The binder covers a surface of the Pseudoalteromonas DNA mismatch endonuclease Vsr made up of a helix, the exposed edge of a β-strand and the loops around them. All structures and binding effects described here are computed, and none is measured.

Target sequence: MDVHDRKTRSKNMRAIRSKSTKLETSVKKVLETLSLKMVEHPKNIPGNPDYFVSSLNIAIFCHGCFWHAHECSLFKLPETQREFWAKKLRENTVRDLKAIRLLSFSEIRVLIIWECAIKGKEKLPAPLLPVLLSTWINGKYQIGIINSKGLANYNAPDEVICQTTKLLNTLR

Starting binder, 73 residues: MEEERELTPEEREELARRIAEKLGKLKSKLKKKDRDQFEITMTPNATIYRMKGKASTETFIAVVRAGQEVFDQ

In silico complex, binder last:
């Protein structure tokens, strides 16, 4: 049975600190193809989205699957230092919940794109991401989720809040 | 000033029925091997397009576009 060491923790901390620049770059390219002007990492939007499109009142989040504890093949709660990681990931999930509530109250449309949509063996075929992005952006749904499974559209935050709250309960 | 309102239960039910009719027509045109390779969940409050198995990219795009055509009216 392996004991925790500094090397393993250090590698995991680096992975958590990095956002996927490939996912962000892919999203930015689609926004540019749609001729949508965006603000990158705006300071005054709840939840610190990666992009904000003021003309459509859209906040876009590019979520790393490990850092946001996404239920997919790219995430597994580490067995070593389990309490530390569970606490860190619960804190991130609480922030995600707060952002969804605040943005929805402000009538800002929210799109969440998960890293697994473009990374890993279950990733979407490459031509789908631009299509799913443009489909949601051009629609009128309040919330969109793009992951390795496809596109989920919601008229209200309730189901996403419920799903995210269930996630909290699994992160001891 | 634009007026947007929540759909009534009757309006949501009619939308769900229209979506089901269009999806049934689309599915009837799919090759047999493709019919179980995607899933669409539609309720008054959600529309979820899920790729299952080895569905072709073209088929999945067509399904997503058909669903959006009905809802965007």
């Amino acid at each position: 049975m392996d004991v925790h060491d500094r090397k393993t923790r250090s590698k995991n901390m680096r992975a958590i600190r990095s956002k996927s620049t490939k996912l962000e770059t892919s999203v930015k390219k689609v926004l540019e193809t749609l001729s949508l002007k965006m603000v990158e990492h705006p300071k005054n939007i709840p939840g610190n989205p990666d992009y904000f499109v003021s003309s459509l009142n859209i906040a876009i989040f590019c979520h790393g699957c490990f850092w946001h504890a996404h239920e997919c093949s790219l995430f597994k709660l580490p067995e070593t230092q389990r309490e530390f990681w569970a606490k860190k990931l619960r804190e991130n999930t609480v922030r995600d919940l707060k952002a969804i509530r605040l943005l929805s109250f402000s009538e800002i449309r929210v799109l969440i794109i998960w890293e697994c949509a473009i990374k890993g063996k279950e990733k979407l075929p490459a031509p789908l991401l631009p299509v799913l992005l443009s489909t949601w952006i051009n629609g009128k749904y309040q919330i969109g989720i793009i992951n390795s499974k496809g596109l989920a559209n919601y008229n209200a935050p309730d189901e996403v809040i419920c799903q995210t709250t269930k996630l909290l309960n699994t992160l001891r | 000033m634009e007026e947007e309102r929540e759909l009534t239960p009757e309006e949501r039910e009619e939308l769900a029925r229209r979506i089901a009719e269009k999806l049934g027509k689309l599915k009837s045109k799919l090759k047999k091997k493709d019919r179980d390779q995607f899933e669409i969940t539609m309720t008054p409050n959600a529309t979820i397009y899920r790729m299952k198995g080895k569905a072709s990219t073209e088929t999945f795009i067509a399904v997503v576009r058909a669903g959006q055509e009905v809802f965007d009216q």

In the starting model, the binder's second strand pairs with the target through backbone hydrogen bonds, from N45 at target N155 to M51 at target K149. The binder's third helix rests against target L128, V131, L132 and T135. Residues belong to the binder unless marked as the target's. Each round mutates the baseline, the best design up to that point.

## Round 1: P44→K/T47→I/I48→Y/R50→K

The P44→K/T47→I/I48→Y/R50→K variant looks like a far worse binder than the baseline in the prediction. Loop residue K44 trades a backbone hydrogen bond to target N155 for a salt bridge with target E159, but the strand slips. I47 loses threonine's hydrogen bonds to target Y141 and N153, Y48 moves from target A152 and Y154 to K149, and K50 drifts out of contact. N45 now pairs with target N153, and Y49 releases target L151. The altered register probably costs more than the salt bridge returns.

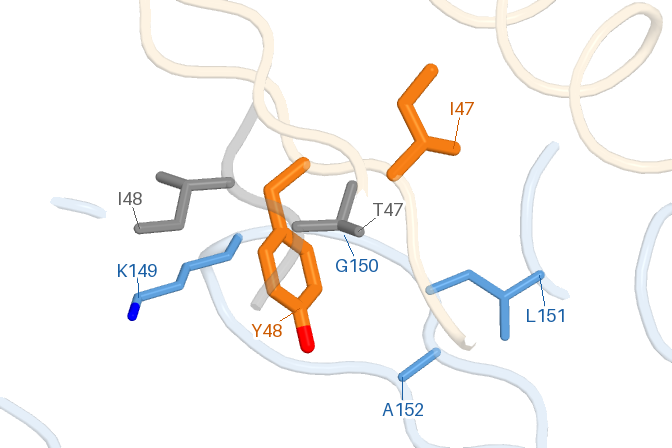
I48→Y and T47→I near target K149, G150, L151 and A152, with the old binder overlaid on the new pose, old side chains gray, new ones orange and target residues blue. Throughout, dashed lines are the polar contacts of just the one model drawn; some don't hold up in repeat predictions, and the text doesn't count them.

## Round 2: E4→H/T47→Y/I48→E/F60→M

Once E4→H/T47→Y/I48→E/F60→M is made, the predicted interaction is severely undermined. The complex cannot be modelled reliably, so only the old contacts offer clues. E4 lies off the interface, whereas T47 bonds to target Y141 and N153, I48 covers target A152 and Y154, and F60 meets target L128 and G150. A charge at the nonpolar site of I48 is one plausible liability among several.

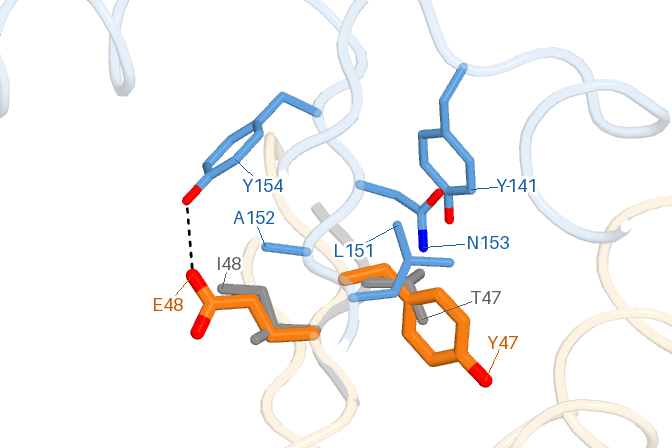
T47→Y and I48→E beside target Y141, A152, N153 and Y154.

## Round 3: F60→L

F60→L, when placed in the baseline, shifts predicted binding very unfavorably. From the third helix, leucine still reaches target L128 but no longer target G150. I48 also loses target Y154, and I61 loses target L128. The large, flat ring appears to fill the space between the target's helix and strand, supporting neighboring contacts in a way leucine cannot.

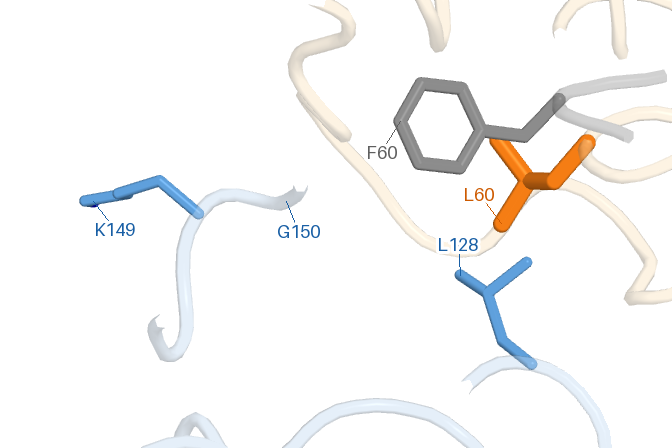
F60→L with target L128, K149 and G150.

## Round 4: R50→K

The R50→K variant's affinity is estimated to be close to that of the baseline. Both side chains are long and positively charged, and from this strand position both only graze target K149. The mutation is not kept, but the result suggests that it was not by itself responsible for the loss in round 1.

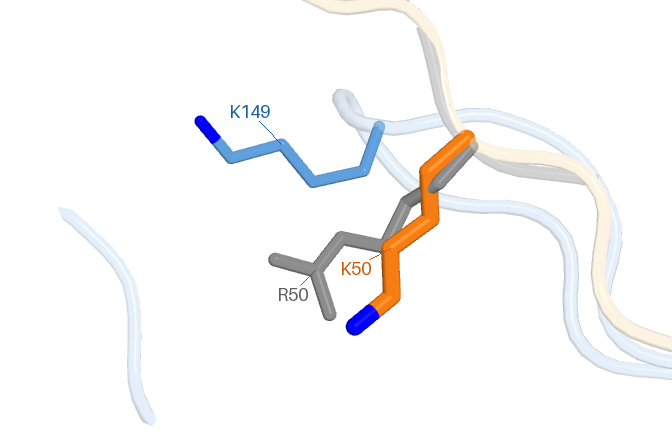
R50→K next to target K149.

## Round 5: R50→E/M51→D/T57→M/V64→L

As modelled, R50→E/M51→D/T57→M/V64→L looks like a much worse binder than the baseline. No dependable pose emerges. Aspartate replaces a methionine that lay against target P125 and L128, a poor setting for a charge, and glutamate adds another charge beside it, near target K149. On the helix, larger side chains replace T57 at target L128 and V64 at target L132 and T135. Misplaced charge and crowding may both contribute.

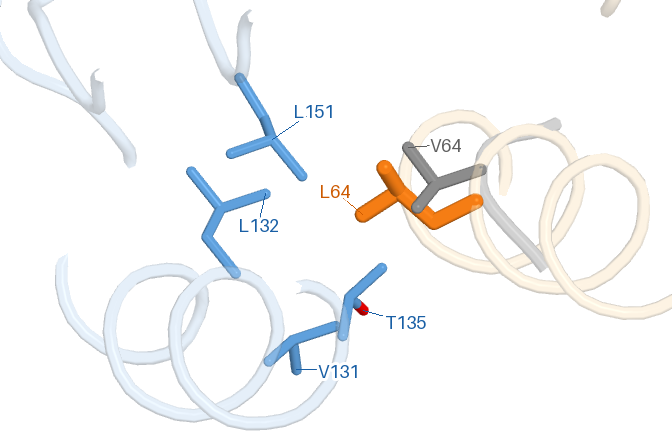
V64→L among target V131, L132, T135 and L151.

## Round 6: E4→D

Once E4→D is made, the computed interaction remains about as in the baseline. This loop position near the N-terminus makes no lasting contact with the target in either form, so shortening the side chain while keeping its charge has little to act on. E4 is retained.

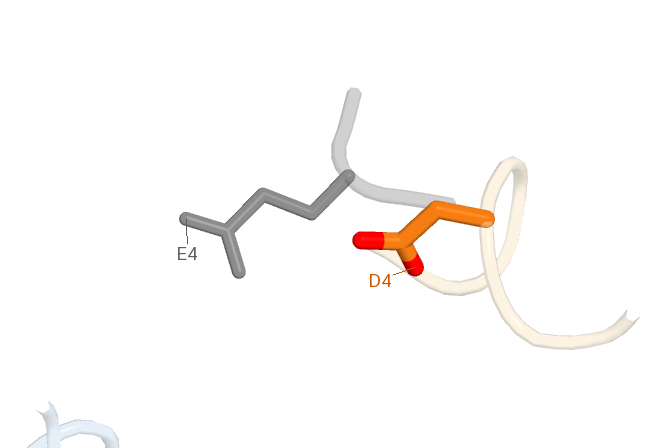
E4→D with the old binder overlaid on the new pose and no target residue near enough to draw.

## Round 7: I48→L/F60→L/R65→A/F71→Q

Placed in the baseline, I48→L/F60→L/R65→A/F71→Q is predicted to shift binding sharply for the worse. The binder's placement becomes uncertain. R65 and F71 had only skimmed target V131 and Y141, respectively, while I48 sat against target A152 and Y154. F60→L, already costly alone, could account for the result, which says little about the other mutations.

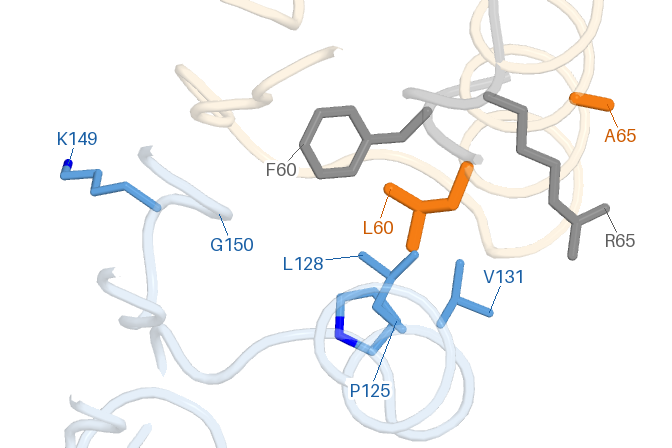
F60→L and R65→A, overlaid on the earlier design's pose, near target P125, L128, V131 and G150.

## Round 8: I61→M

The I61→M variant's affinity is estimated to be lower than that of the baseline. Isoleucine on the third helix spans target L128 and V131, whereas methionine keeps only V131. Both are hydrophobic, so shape is the likely difference, with branching close to the backbone suiting this site better than a flexible chain.

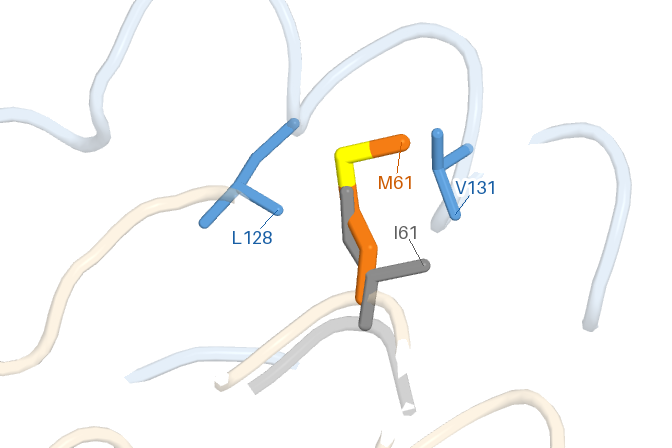
I61→M facing target L128 and V131.

## Round 9: R50→F

The R50→F variant looks like a better binder than the baseline in the computed complex. Phenylalanine settles against target K149, which arginine only brushed. A ring can lie along lysine's hydrocarbon stem without bringing a like charge, which may explain why it helps where R50→K did not. Elsewhere, T43 gains a hydrogen bond to target E159, Q68 meets target Y141 and F71 meets target K140, while F60 leaves target G150 and V64 leaves target T135. This variant becomes the baseline.

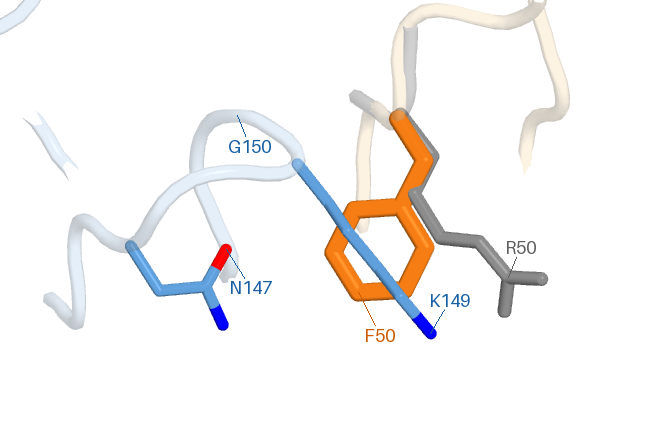
R50→F with target N147, K149 and G150.

## Round 10: F71→Y

Once F71→Y is made, the modelled interaction is weakened. Near the end of the third helix, either ring contacts target K140, Y141 and N155, and tyrosine adds a hydrogen bond to N155. However, the bond between T43 and target E159 disappears. That loss may outweigh the gain, and the baseline stands.

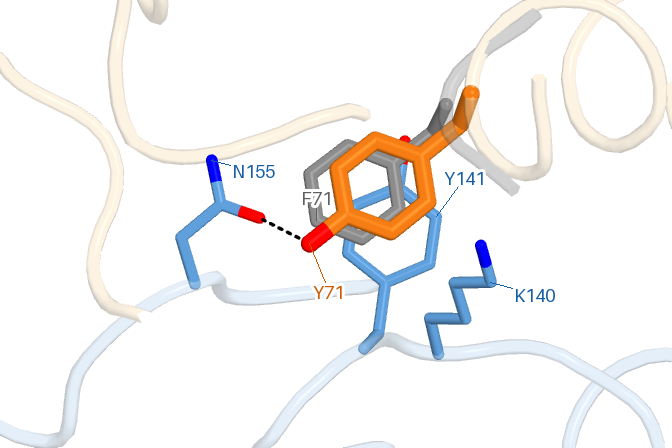
F71→Y against target K140, Y141 and N155.

## Round 11: F50→R/M51→Y/T57→I/F71→Y

F50→R/M51→Y/T57→I/F71→Y, when placed in the baseline, shifts predicted binding favorably. Y51 preserves methionine's contacts with target P125 and L128 and its backbone bond to target K149, while position 57 moves from target L128 to P125. The restored R50 now rests against target K149, and Y71 keeps the contacts of F71. R65 gains a hydrogen bond to target T135, and T47 gives up a backbone bond to target N153 while staying paired with it.

Better nonpolar coverage of target P125 is a reasonable explanation, since the changes at 50 and 71 were each the less favored choice when compared singly. No mutation is isolated, however, and the whole set is carried forward.

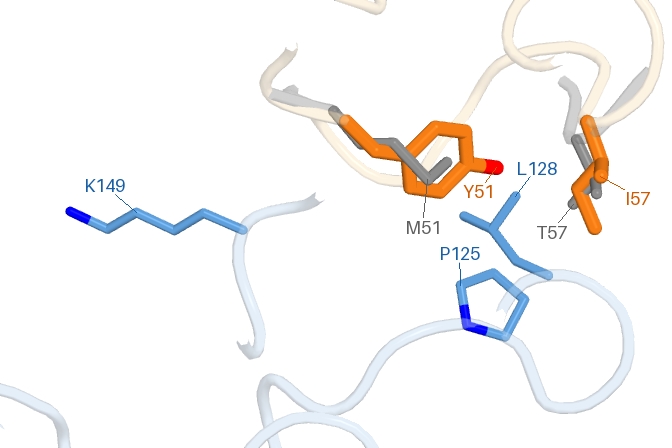
M51→Y and T57→I around target P125, L128 and K149.

## Round 12: E6→K/R50→F/F60→L/I61→L

The affinity of E6→K/R50→F/F60→L/I61→L is estimated to be far below that of the baseline. The modelling yields no trustworthy arrangement. E6 is outside the interface, and F50 was helpful earlier, so suspicion falls on the helix. There F60 had covered target L128 and L132, and I61 target L128 and V131. Replacing both with leucine probably spoils that fit.

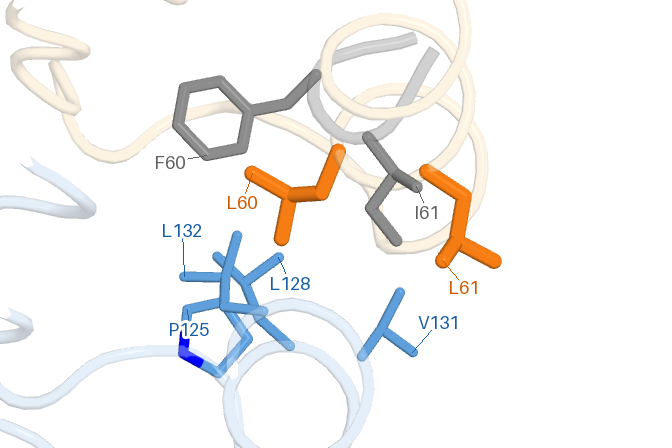
F60→L and I61→L, overlaid on the earlier design's pose, by target P125, L128, V131 and L132.

## Round 13: T47→L/Y49→L/F60→S/I61→L

T47→L/Y49→L/F60→S/I61→L is predicted to be a far worse binder than the baseline. The strand stays paired with target N153 and L151, and L47 adds contact with target Y141. On the helix, small, polar S60 loses target L132 and scarcely reaches target L128, while L61 keeps only target V131, as methionine did. T43 releases target E159, and I57 releases target P125. New contacts from I48, Y51 and V64 apparently cannot offset the thinner coverage around target L128.

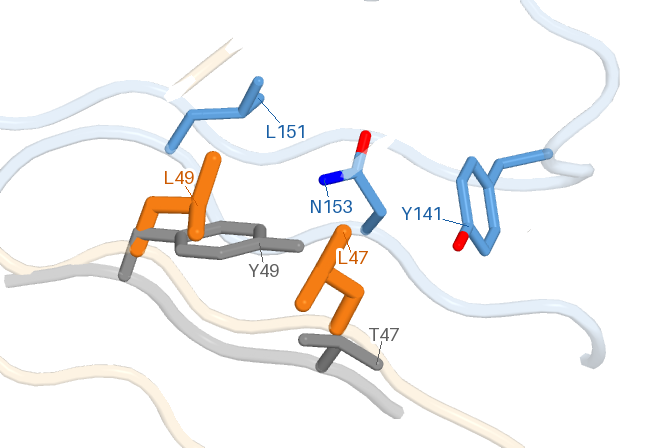
T47→L and Y49→L along target Y141, L151 and N153.

## Round 14: F38→I

Once F38→I is made, the predicted interaction is strengthened. Position 38 lies in the binder's first strand, and neither residue makes sustained contact with the target, so the contacts do not explain the gain. An effect on the binder's own fold is possible, as isoleucine suits β-strands. The mutation joins the baseline.

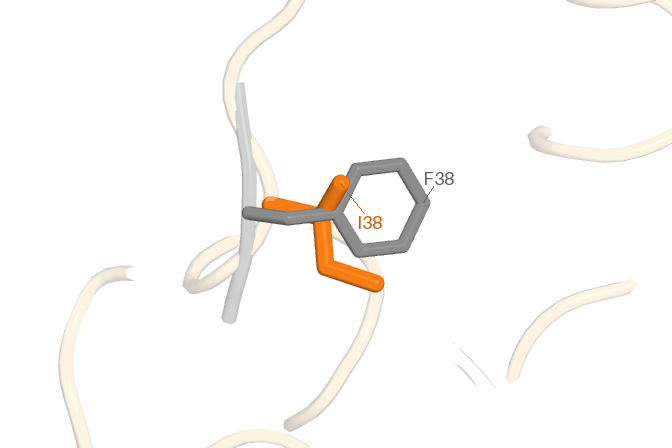
F38→I, with no target residue close enough to draw.

## Round 15: N45→Y/A46→T/Y49→M/D72→Y

Introduced into the baseline, N45→Y/A46→T/Y49→M/D72→Y shifts computed binding very unfavorably. Y45 and M49 keep their backbone pairing with target N155 and L151, and T46 still touches target Y154, but Y45 loses asparagine's close fit against target N155. At the helix end, Y72 stays beside target G139 and K140 without the hydrogen bonds that D72 made to K140. T43 also loses target E159, and F60 loses target L132. These losses plausibly outweigh the bonds T47 regains with target Y141 and N153 and the new contact between I57 and target L128.

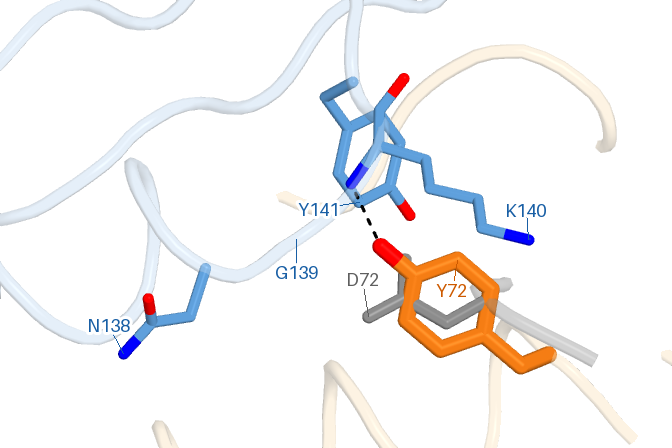
D72→Y at target N138, G139, K140 and Y141.

## Round 16: P44→N/N45→H/I57→Y/Q68→T

The P44→N/N45→H/I57→Y/Q68→T variant's affinity is estimated to be close to that of the baseline. N44 makes a backbone bond to target N155, and H45 stays paired with that residue while turning toward target E159. Y57 extends coverage from target P125 to P127 and L128. T68 still contacts target T135 and Y141 but exchanges a hydrogen bond to the T135 backbone for one to target N153. R12 also bonds to target N155, while D72 loosens against target K140. The added contacts bring no clear net benefit, and the baseline stands.

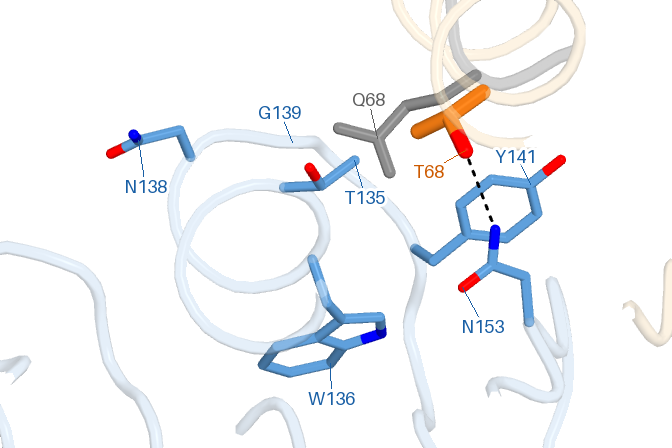
Q68→T with target T135, W136, Y141 and N153.

## The final design and what the target favors

The best design is the round 14 variant, which carries F38→I/M51→Y/T57→I/F71→Y relative to the start. It is predicted to bind far better than the starting binder, and its interface is modelled with confidence.

Final binder: MEEERELTPEEREELARRIAEKLGKLKSKLKKKDRDQIEITMTPNATIYRYKGKASIETFIAVVRAGQEVYDQ

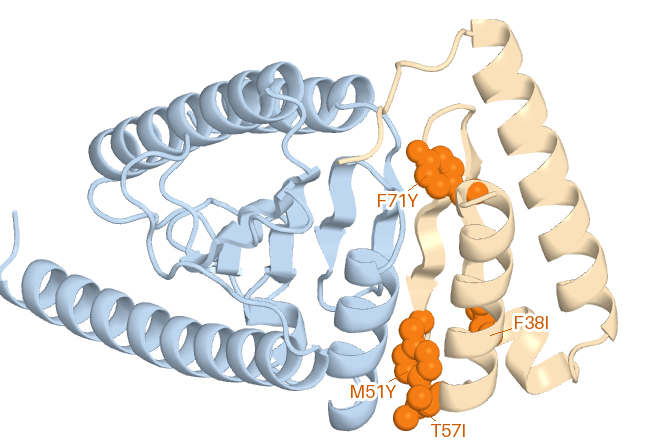
The whole final complex, with the target pale blue, the binder pale orange and side chains that differ from the start as orange spheres.

The predictions favor a binder that pairs a strand with the target's exposed edge, in register from N45 at target N155 to Y51 at target K149, and covers the adjacent helix with well-fitted nonpolar side chains. The clearest preferences are phenylalanine at 60, against target L128 and L132, and isoleucine at 61, against target L128 and V131. Every variant that replaces either fares worse. V64 extends this patch, and I48 covers target A152. Bulky, largely nonpolar residues at 51 and 57 suit target P125, although they are tested only in combinations. At 50, a ring against target K149 can help, but arginine also serves.

Around the edges, the favored design places polar groups at T43 for target E159, Q68 for target T135 and D72 for target K140, with an aromatic residue at 71 against target K140, Y141 and N155. The predictions argue against shrinking position 60 or reshaping 61. With less certainty, they also argue against acidic residues at 48 or 51, shifts in strand register and loss of the hydrogen bonds at 43 and 72. An added hydrogen bond or salt bridge does not by itself improve predicted binding when existing contacts are lost alongside it.